Q: What chemical problem does this site pose?

A: The target, a plastocyanin-like domain-containing protein, offers strands and loops where greasy side chains lie among serines, threonines and a glutamate. A binder must cover the nonpolar parts while giving buried polar groups new partners. All structures and binding effects here are computed predictions, not measurements.

Q: The target sequence is: MSMRAFSPSNSTKNIVVSAASQRVNVVNRNSPVTVRIVNNGIATVWLNFGDATVTASLSTSLPIGPGVHEVLTLSPGQDGNLYIAAIAAAATGTIYFTPGEGL

The starting nanobody, numbered sequentially rather than by an antibody scheme, is: QVQLQESGGGLVQPGGSLRLSCIASGRTSDIVFVGWFRQVPGKERTFVSGIFFSGDTRYYVNSVKGRFTISRDRAKNTVYLQMNSLKPEDTAVYYCAALLRYSIHRYWGQGTQVTVSS

Predicted structure:
């Protein structure tokens, strides 16, 4: 079985990241989704994954450094929605989330 | 369905060293990130260091850069935190946590105490 390159399947979502936790609905589906994450800001962004109530915290969330690209495969929540929350220590740039398949 | 077990904590003098281990069992092939967090009584857990398994990208908070090194041994399903030049402010319970592919939830170990004191 050969590895496939990432194939976008839905429109890119984004968060303009600040010191307040913000979230976006990235995709609704009842199966695993691969998400390409691109931090186009100047500071580390901390991410958390969950339902419509998810929040991100500088202390406990996952870091994505400036200019860093990550690809993660996650299962959506119970209602099929995948939300991603983001926060940074201060206003920075925009972090982008592209749902797709591959990798 | 991953279980994490930390070890390697203990009492050490300032300037000393410890190596923490986070041994994973269960669905370990699905792990995409392991991080170390620490907690002082009465405060929330705080991020210390982490590693993404894709590309081995490593992260450190500023207060531990140059003193702590995160690494992993894929054959042993173990992530290590080498802690050098320990200071009294490093005293805490250290927890490892894992994020798995196909899950939005993190799995936590039980924690290991690190005490830096004369």
């Amino acid at each position: 079985m050969s590895m496939r390159a990432f194939s976008p399947s839905n429109s890119t979502k984004n968060i303009v990241v600040s010191a307040a936790s913000q979230r976006v609905n990235v995709v609704n589906r009842n199966s695993p989704v691969t998400v390409r994450i691109v931090n186009n800001g100047i500071a580390t962004v901390w991410l958390n994954f969950g339902d419509a109530t998810v929040t991100a915290s500088l202390s406990t969330s996952l870091p994505i450094g400036p200019g860093v690209h990550e690809v993660l495969t996650l299962s959506p929540g119970q209602d099929g929605n995948l939300y991603i929350a983001a926060i940074a220590a201060a206003a920075t740039g925009t972090i982008y989330f592209t749902p797709g398949e591959g990798l | 369905q991953v279980q994490l077990q930390e070890s390697g904590g203990g009492l050490v003098q300032p300037g000393g060293s410890l190596r923490l281990s986070c041994i994973a069992s269960g669905r370990t092939s699905d792990i995409v990130f392991v991080g170390w967090f620490r907690q002082v009584p009465g405060k929330e857990r705080t991020f210390v260091s982490g590693i993404f398994f894709s590309g081995d990208t490593r992260y450190y908070v500023n207060s531990v850069k140059g003193r702590f090194t995160i690494s992993r041994d894929r054959a042993k399903n173990t992530v290590y935190l080498q802690m050098n030049s320990l200071k009294p402010e490093d005293t805490a319970v250290y927890y490892c946590a894992a994020l798995l592919r196909y899950s939005i939830h993190r799995y936590w170990g039980q924690g290991t105490q690190v005490t830096v004191s004369s």

In the first trial, how is binding affected by G55T?

A: Negatively, the prediction says. The binder's Gly55, in CDR2, has no steady target contact, yet with threonine the complex cannot be placed reliably. Contacts don't explain this; the loop may need glycine's flexibility.

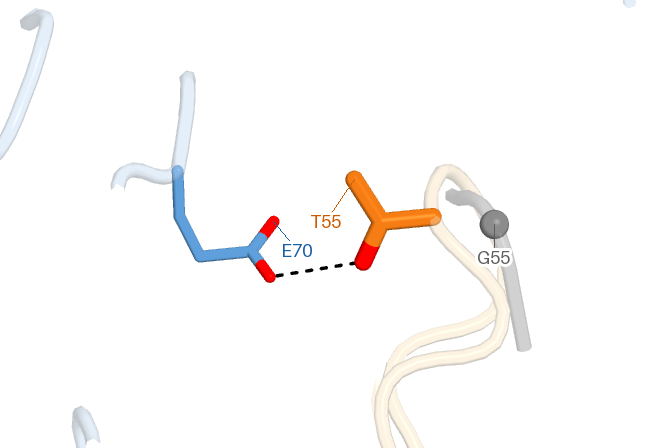
G55T near target Glu70, with the old side chain gray, the new one orange and target residues blue. Throughout, dashed lines are the polar contacts of just the one model drawn; a bond that most other predictions lack is treated as absent in the text.

Q: After F52L and S103G, how well does the nanobody bind?

A: Probably far less well, with no dependable pose. Its CDR2 Phe52 rests against target Leu62, Ile64 and Glu70, while its CDR3 Ser103 only grazes the target. Leucine may cover less than the ring, but either substitution could be responsible.

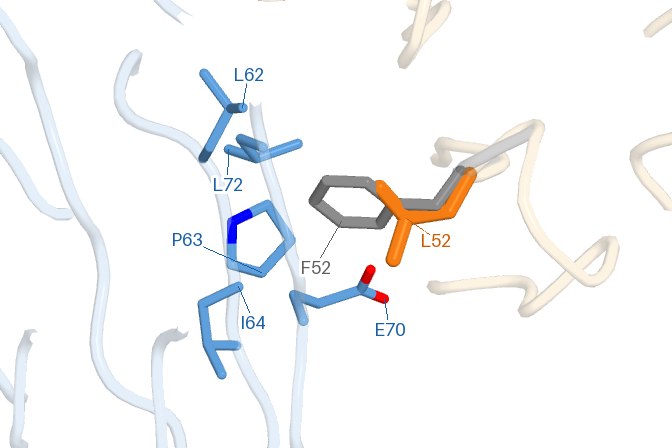
F52L overlaid on the earlier pose, with target Leu62, Ile64 and Glu70.

Q: How do Y102V and R106K, both in CDR3, affect the thermodynamic favourability of binding?

A: It is predicted to fall sharply, leaving the pose uncertain. In the starting design, binder Tyr102 lies against target Pro32 and Thr73, and its backbone hydrogen-bonds to Thr73 and Ser75. Binder Arg106 hydrogen-bonds to target Asn48 and the Thr60 backbone. The two effects can't be separated.

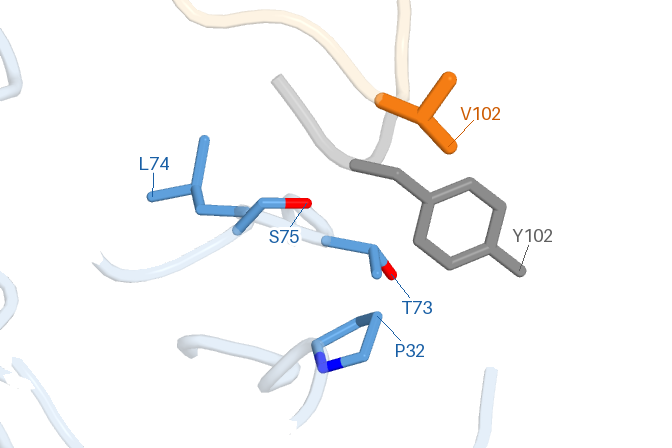
Y102V beside target Pro32, Thr73 and Ser75.

Q: What does R106Q alone do to binding?

A: It weakens predicted binding, and no clear pose emerges. Glutamine is shorter than arginine and neutral, so it may fail to bridge target Asn48 and Thr60.

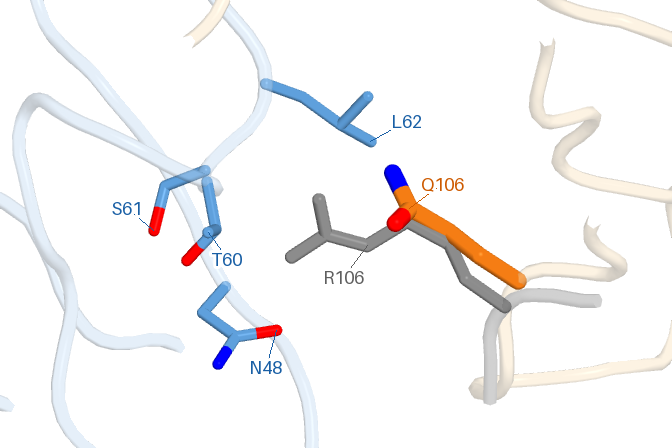
R106Q with target Asn48, Thr60 and Leu62.

Q: How well does it bind after F52R and Y102F?

A: Probably much less well, without a settled orientation. Arginine brings charge to where the binder's ring meets target Leu62 and Ile64, which could be costly even beside Glu70. Binder position 102 also loses its hydroxyl, so the cause is ambiguous.

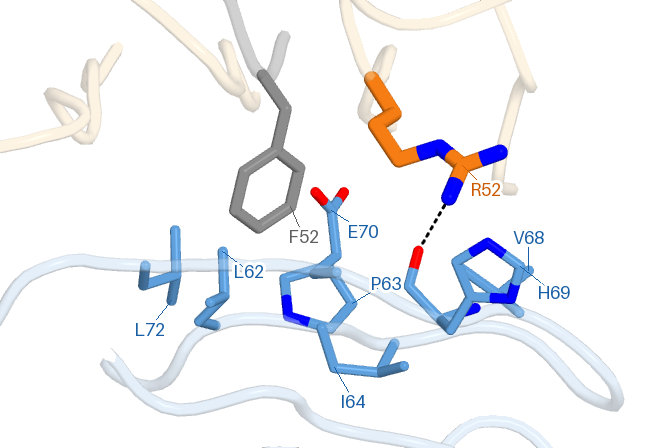
F52R among target Leu62, Ile64 and Glu70.

Q: Does binding become more or less favourable with Y59L and S103R?

A: Far less, as modelled, and the pose is unresolved. The binder's CDR2 Tyr59 covers target Pro63 and Ile64 and hydrogen-bonds to the Gly65 backbone. Leucine cannot make that side-chain bond, but the bulky new arginine might equally be the trouble.

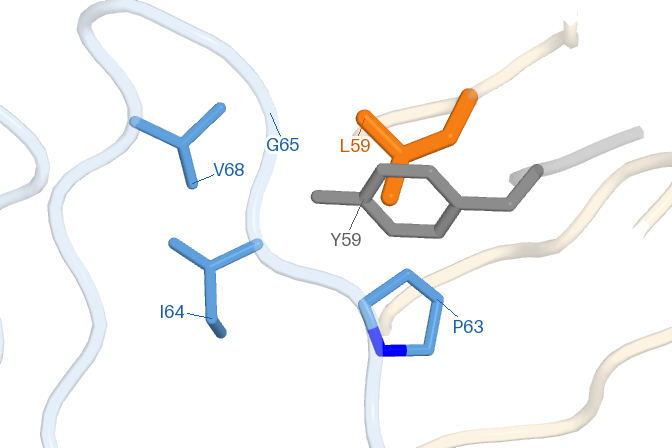
Y59L beside target Pro63, Ile64 and Gly65.

Q: How is binding affected by V32L and R101S?

A: Very negatively in the prediction, which finds no trustworthy arrangement. The binder's CDR1 Val32 touches target Leu72, and its CDR3 Arg101 leans on Thr73. Leucine might crowd the first contact, or serine fall short of the second.

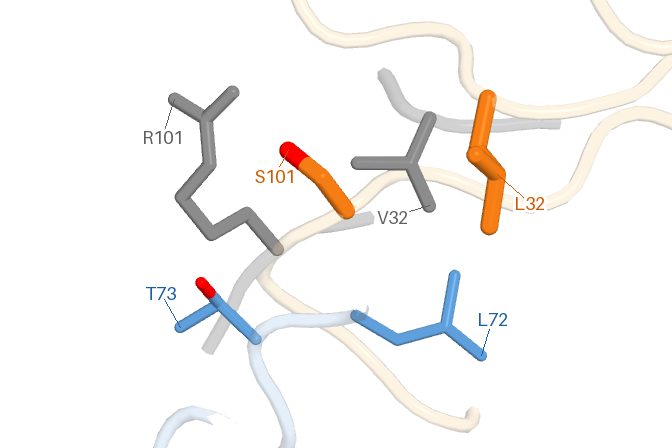
R101S and V32L with target Leu72 and Thr73.

Q: After T57R and Y102G, how well does it bind?

A: Probably far better, and this becomes the current lead. The binder's CDR2 Thr57 only brushes target Glu70, whereas arginine forms a salt bridge with it and lies against Val68. Binder Gly102 gives up the ring's contacts with target Pro32 and Thr73 but keeps both backbone hydrogen bonds.

Elsewhere, binder Ile104 trades target Gly50 for Leu74, and binder Val32 and Phe52 lose contact with Leu72 and Ile64, respectively. Charge pairing and a more pliable CDR3 are both plausible reasons, and neither is isolated.

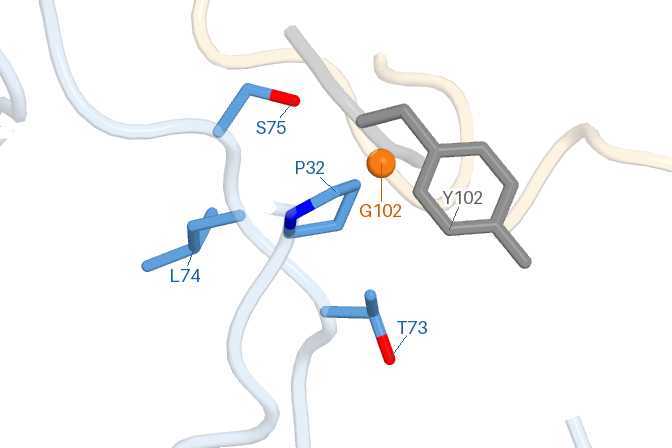
Y102G with target Pro32, Thr73 and Ser75.

Q: What happens to the favourability of binding when S103Q is added?

A: It goes up in the prediction, so the current lead takes on this substitution. Serine and glutamine both just skim target Thr73, Leu74 and Ser75, so contacts don't explain the gain.

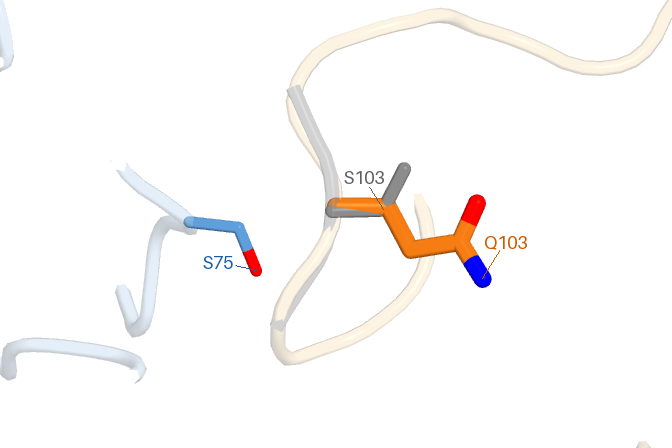
S103Q near target Ser75.

Q: How is binding affected by F52Q?

A: The predicted loss is large, with no reliable pose. In the current lead, binder Phe52 sits against target Leu62 and Glu70. A flexible, polar amide probably cannot replace that broad nonpolar face, and here no second substitution clouds the result.

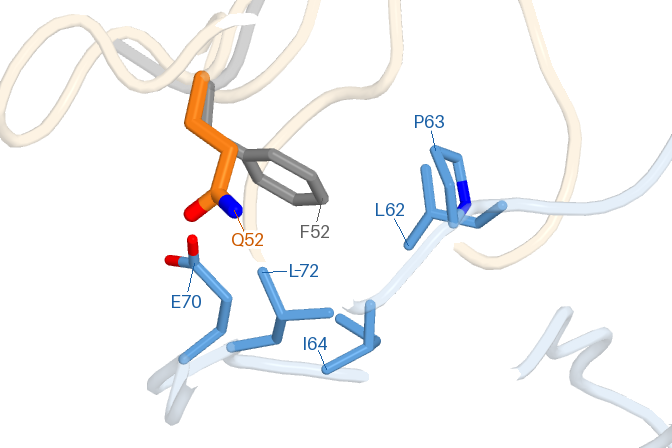
F52Q overlaid on the current lead's pose, with target Leu62 and Glu70.

Q: How well does it bind after F52R and G102F?

A: Probably far less well, and its placement is doubtful. The binder loses its ring over target Leu62, while the residue whose backbone bonds to Thr73 and Ser75 becomes bulky again. Either could contribute.

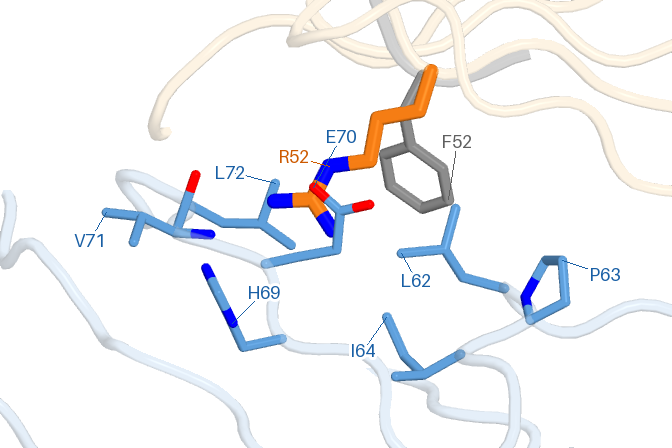
F52R overlaid on the current lead's pose, with target Leu62, Ile64 and Glu70.

Q: How does R101G change the favourability of binding?

A: Computed favourability goes down. Binder Arg101 rests on target Thr73, which glycine hardly reaches. Lost contact or a looser loop could account for it.

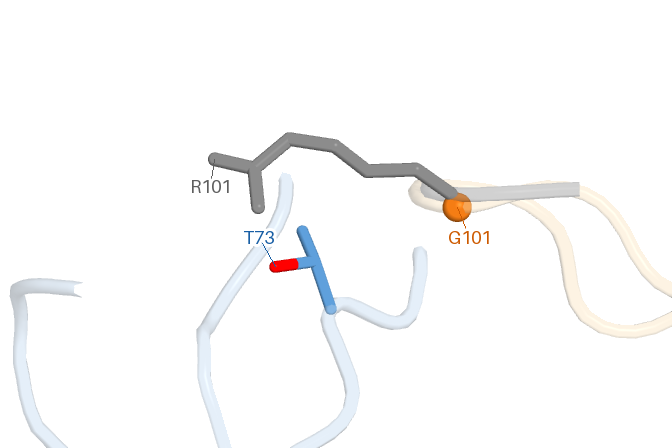
R101G beside target Thr73.

Q: What do F52R and R57T do to binding?

A: They are predicted to weaken it greatly, leaving no well-defined pose. The binder gives up both its ring on target Leu62 and its salt bridge to Glu70. An arginine at position 52 does not appear to make up for them.

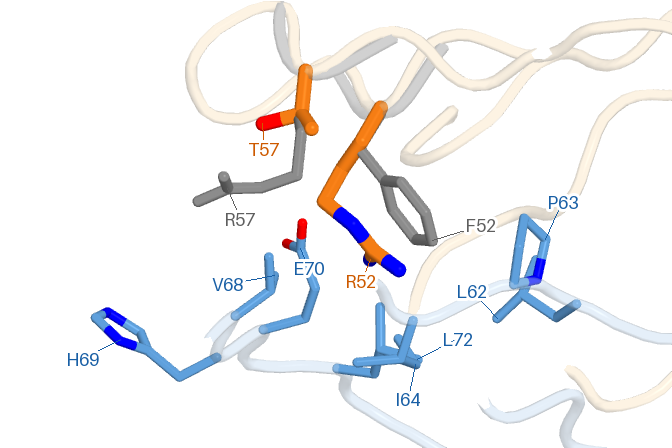
F52R and R57T overlaid on the current lead's pose, with target Leu62, Val68 and Glu70.

Q: After V32Q and L100F, how well does it bind?

A: Probably better, and both join the current lead. Binder Val32 now scarcely meets target Leu72, whereas glutamine lies against Leu72 and Thr73 and hydrogen-bonds to the Thr73 backbone. In CDR3, binder position 100 only grazes Thr73 with either residue.

Binder Phe52 also picks up target Ile64 and Leu72, and binder Ile104 shifts from Leu74 back to Gly50. The glutamine's reach is an appealing explanation, but the phenylalanine could help indirectly.

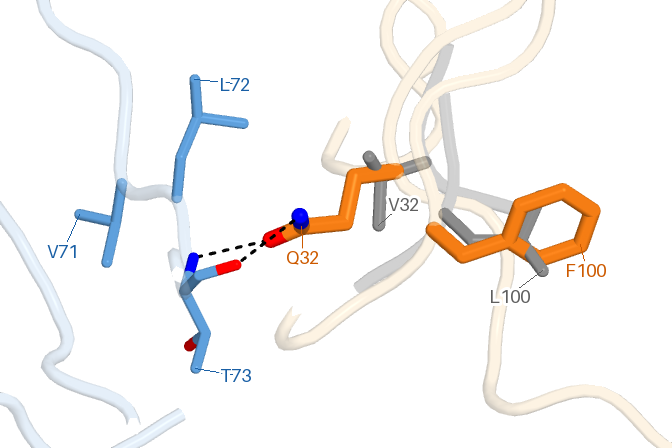
V32Q and L100F with target Val71, Leu72 and Thr73.

Q: How is the favourability of binding affected by Y59F?

A: It is predicted to stay about the same, so the current lead stands. Binder Tyr59 contacts target Pro63, Ile64 and Gly65. Phenylalanine keeps Pro63, adds Thr44 and loses the hydrogen bond to Gly65, with some contacts shifting elsewhere. The hydroxyl seems dispensable.

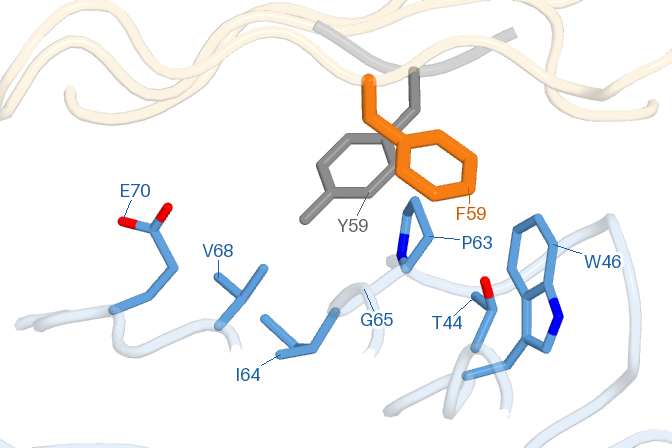
Y59F with target Thr44, Pro63, Ile64 and Gly65.

Q: How is binding affected by Y59I?

A: It isn't, really, according to the prediction, and tyrosine stays. Isoleucine touches only target Pro63, while binder Ile104 exchanges Gly50 and Leu82 for Leu74. Even the ring appears optional at position 59.

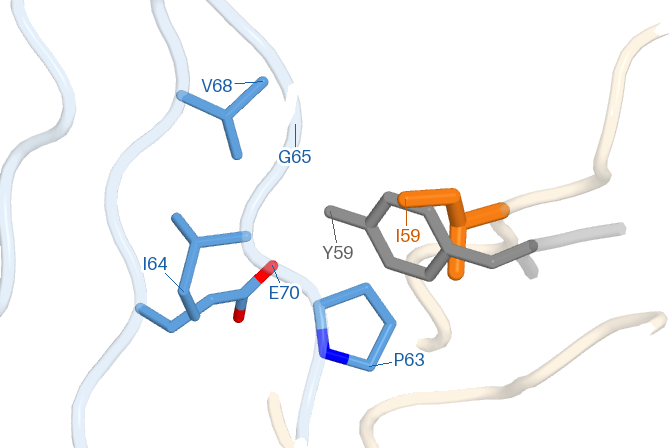
Y59I beside target Pro63, Ile64 and Gly65.

Q: After Y59N and L99V, how well does it bind?

A: Probably far less well. Asparagine keeps only target Pro63. The binder's CDR3 Leu99 lightly touches target Phe49, Leu62, Leu72 and Leu74, but valine just brushes Leu62. Binder Phe33 also loses target Pro63, and binder Ile104 loses Leu82. A polar residue beside the proline, poorer filling among the leucines, or both may be responsible.

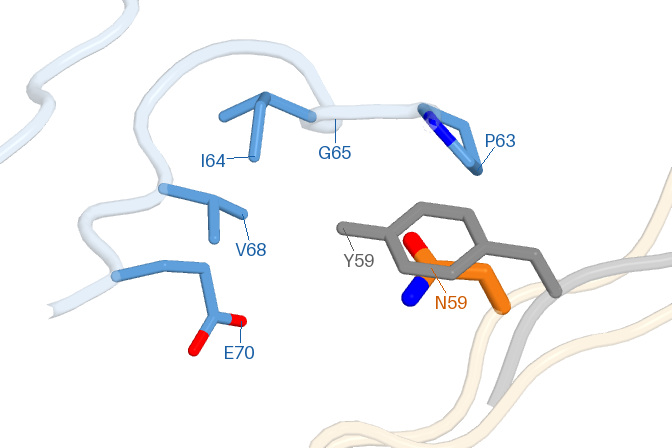
Y59N beside target Pro63, Ile64 and Gly65.

Q: Which design is best overall?

A: The one from trial 14, carrying V32Q, T57R, L100F, Y102G and S103Q. It is predicted to bind far better than the start, with a confidently modelled interface.

Its sequence is: QVQLQESGGGLVQPGGSLRLSCIASGRTSDIQFVGWFRQVPGKERTFVSGIFFSGDRRYYVNSVKGRFTISRDRAKNTVYLQMNSLKPEDTAVYYCAALFRGQIHRYWGQGTQVTVSS

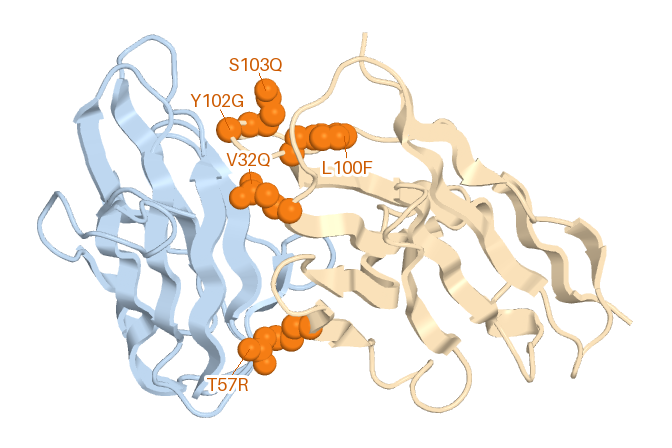
The final complex, with the target pale blue, the binder pale orange and the substituted side chains as orange spheres.

Q: So what does this target want from a binder?

A: The predictions favour nonpolar cover over target Leu62, Pro63, Ile64 and Leu72, supplied chiefly by binder Phe52, with Phe33 and Phe47 helping. Binder Ile104 covers target Phe49 and Leu82, and position 59 accepts tyrosine, phenylalanine or isoleucine against Pro63.

Around that core, they favour long polar side chains on the binder: Arg57 pairing with target Glu70, Gln32 and Arg101 reaching Thr73, and Arg106 bonding to the Thr60 backbone. Binder Phe47 and Gly102 bond backbone to backbone with target Ser59 and Thr73, respectively. Glutamine is preferred to serine at binder position 103, for no visible reason. Gln32, Arg57, Phe100 and Gly102 arrive in paired substitutions, so their individual worth is uncertain.

The predictions argue against replacing binder Phe52, shortening Arg101 or Arg106, or putting threonine in place of Gly55.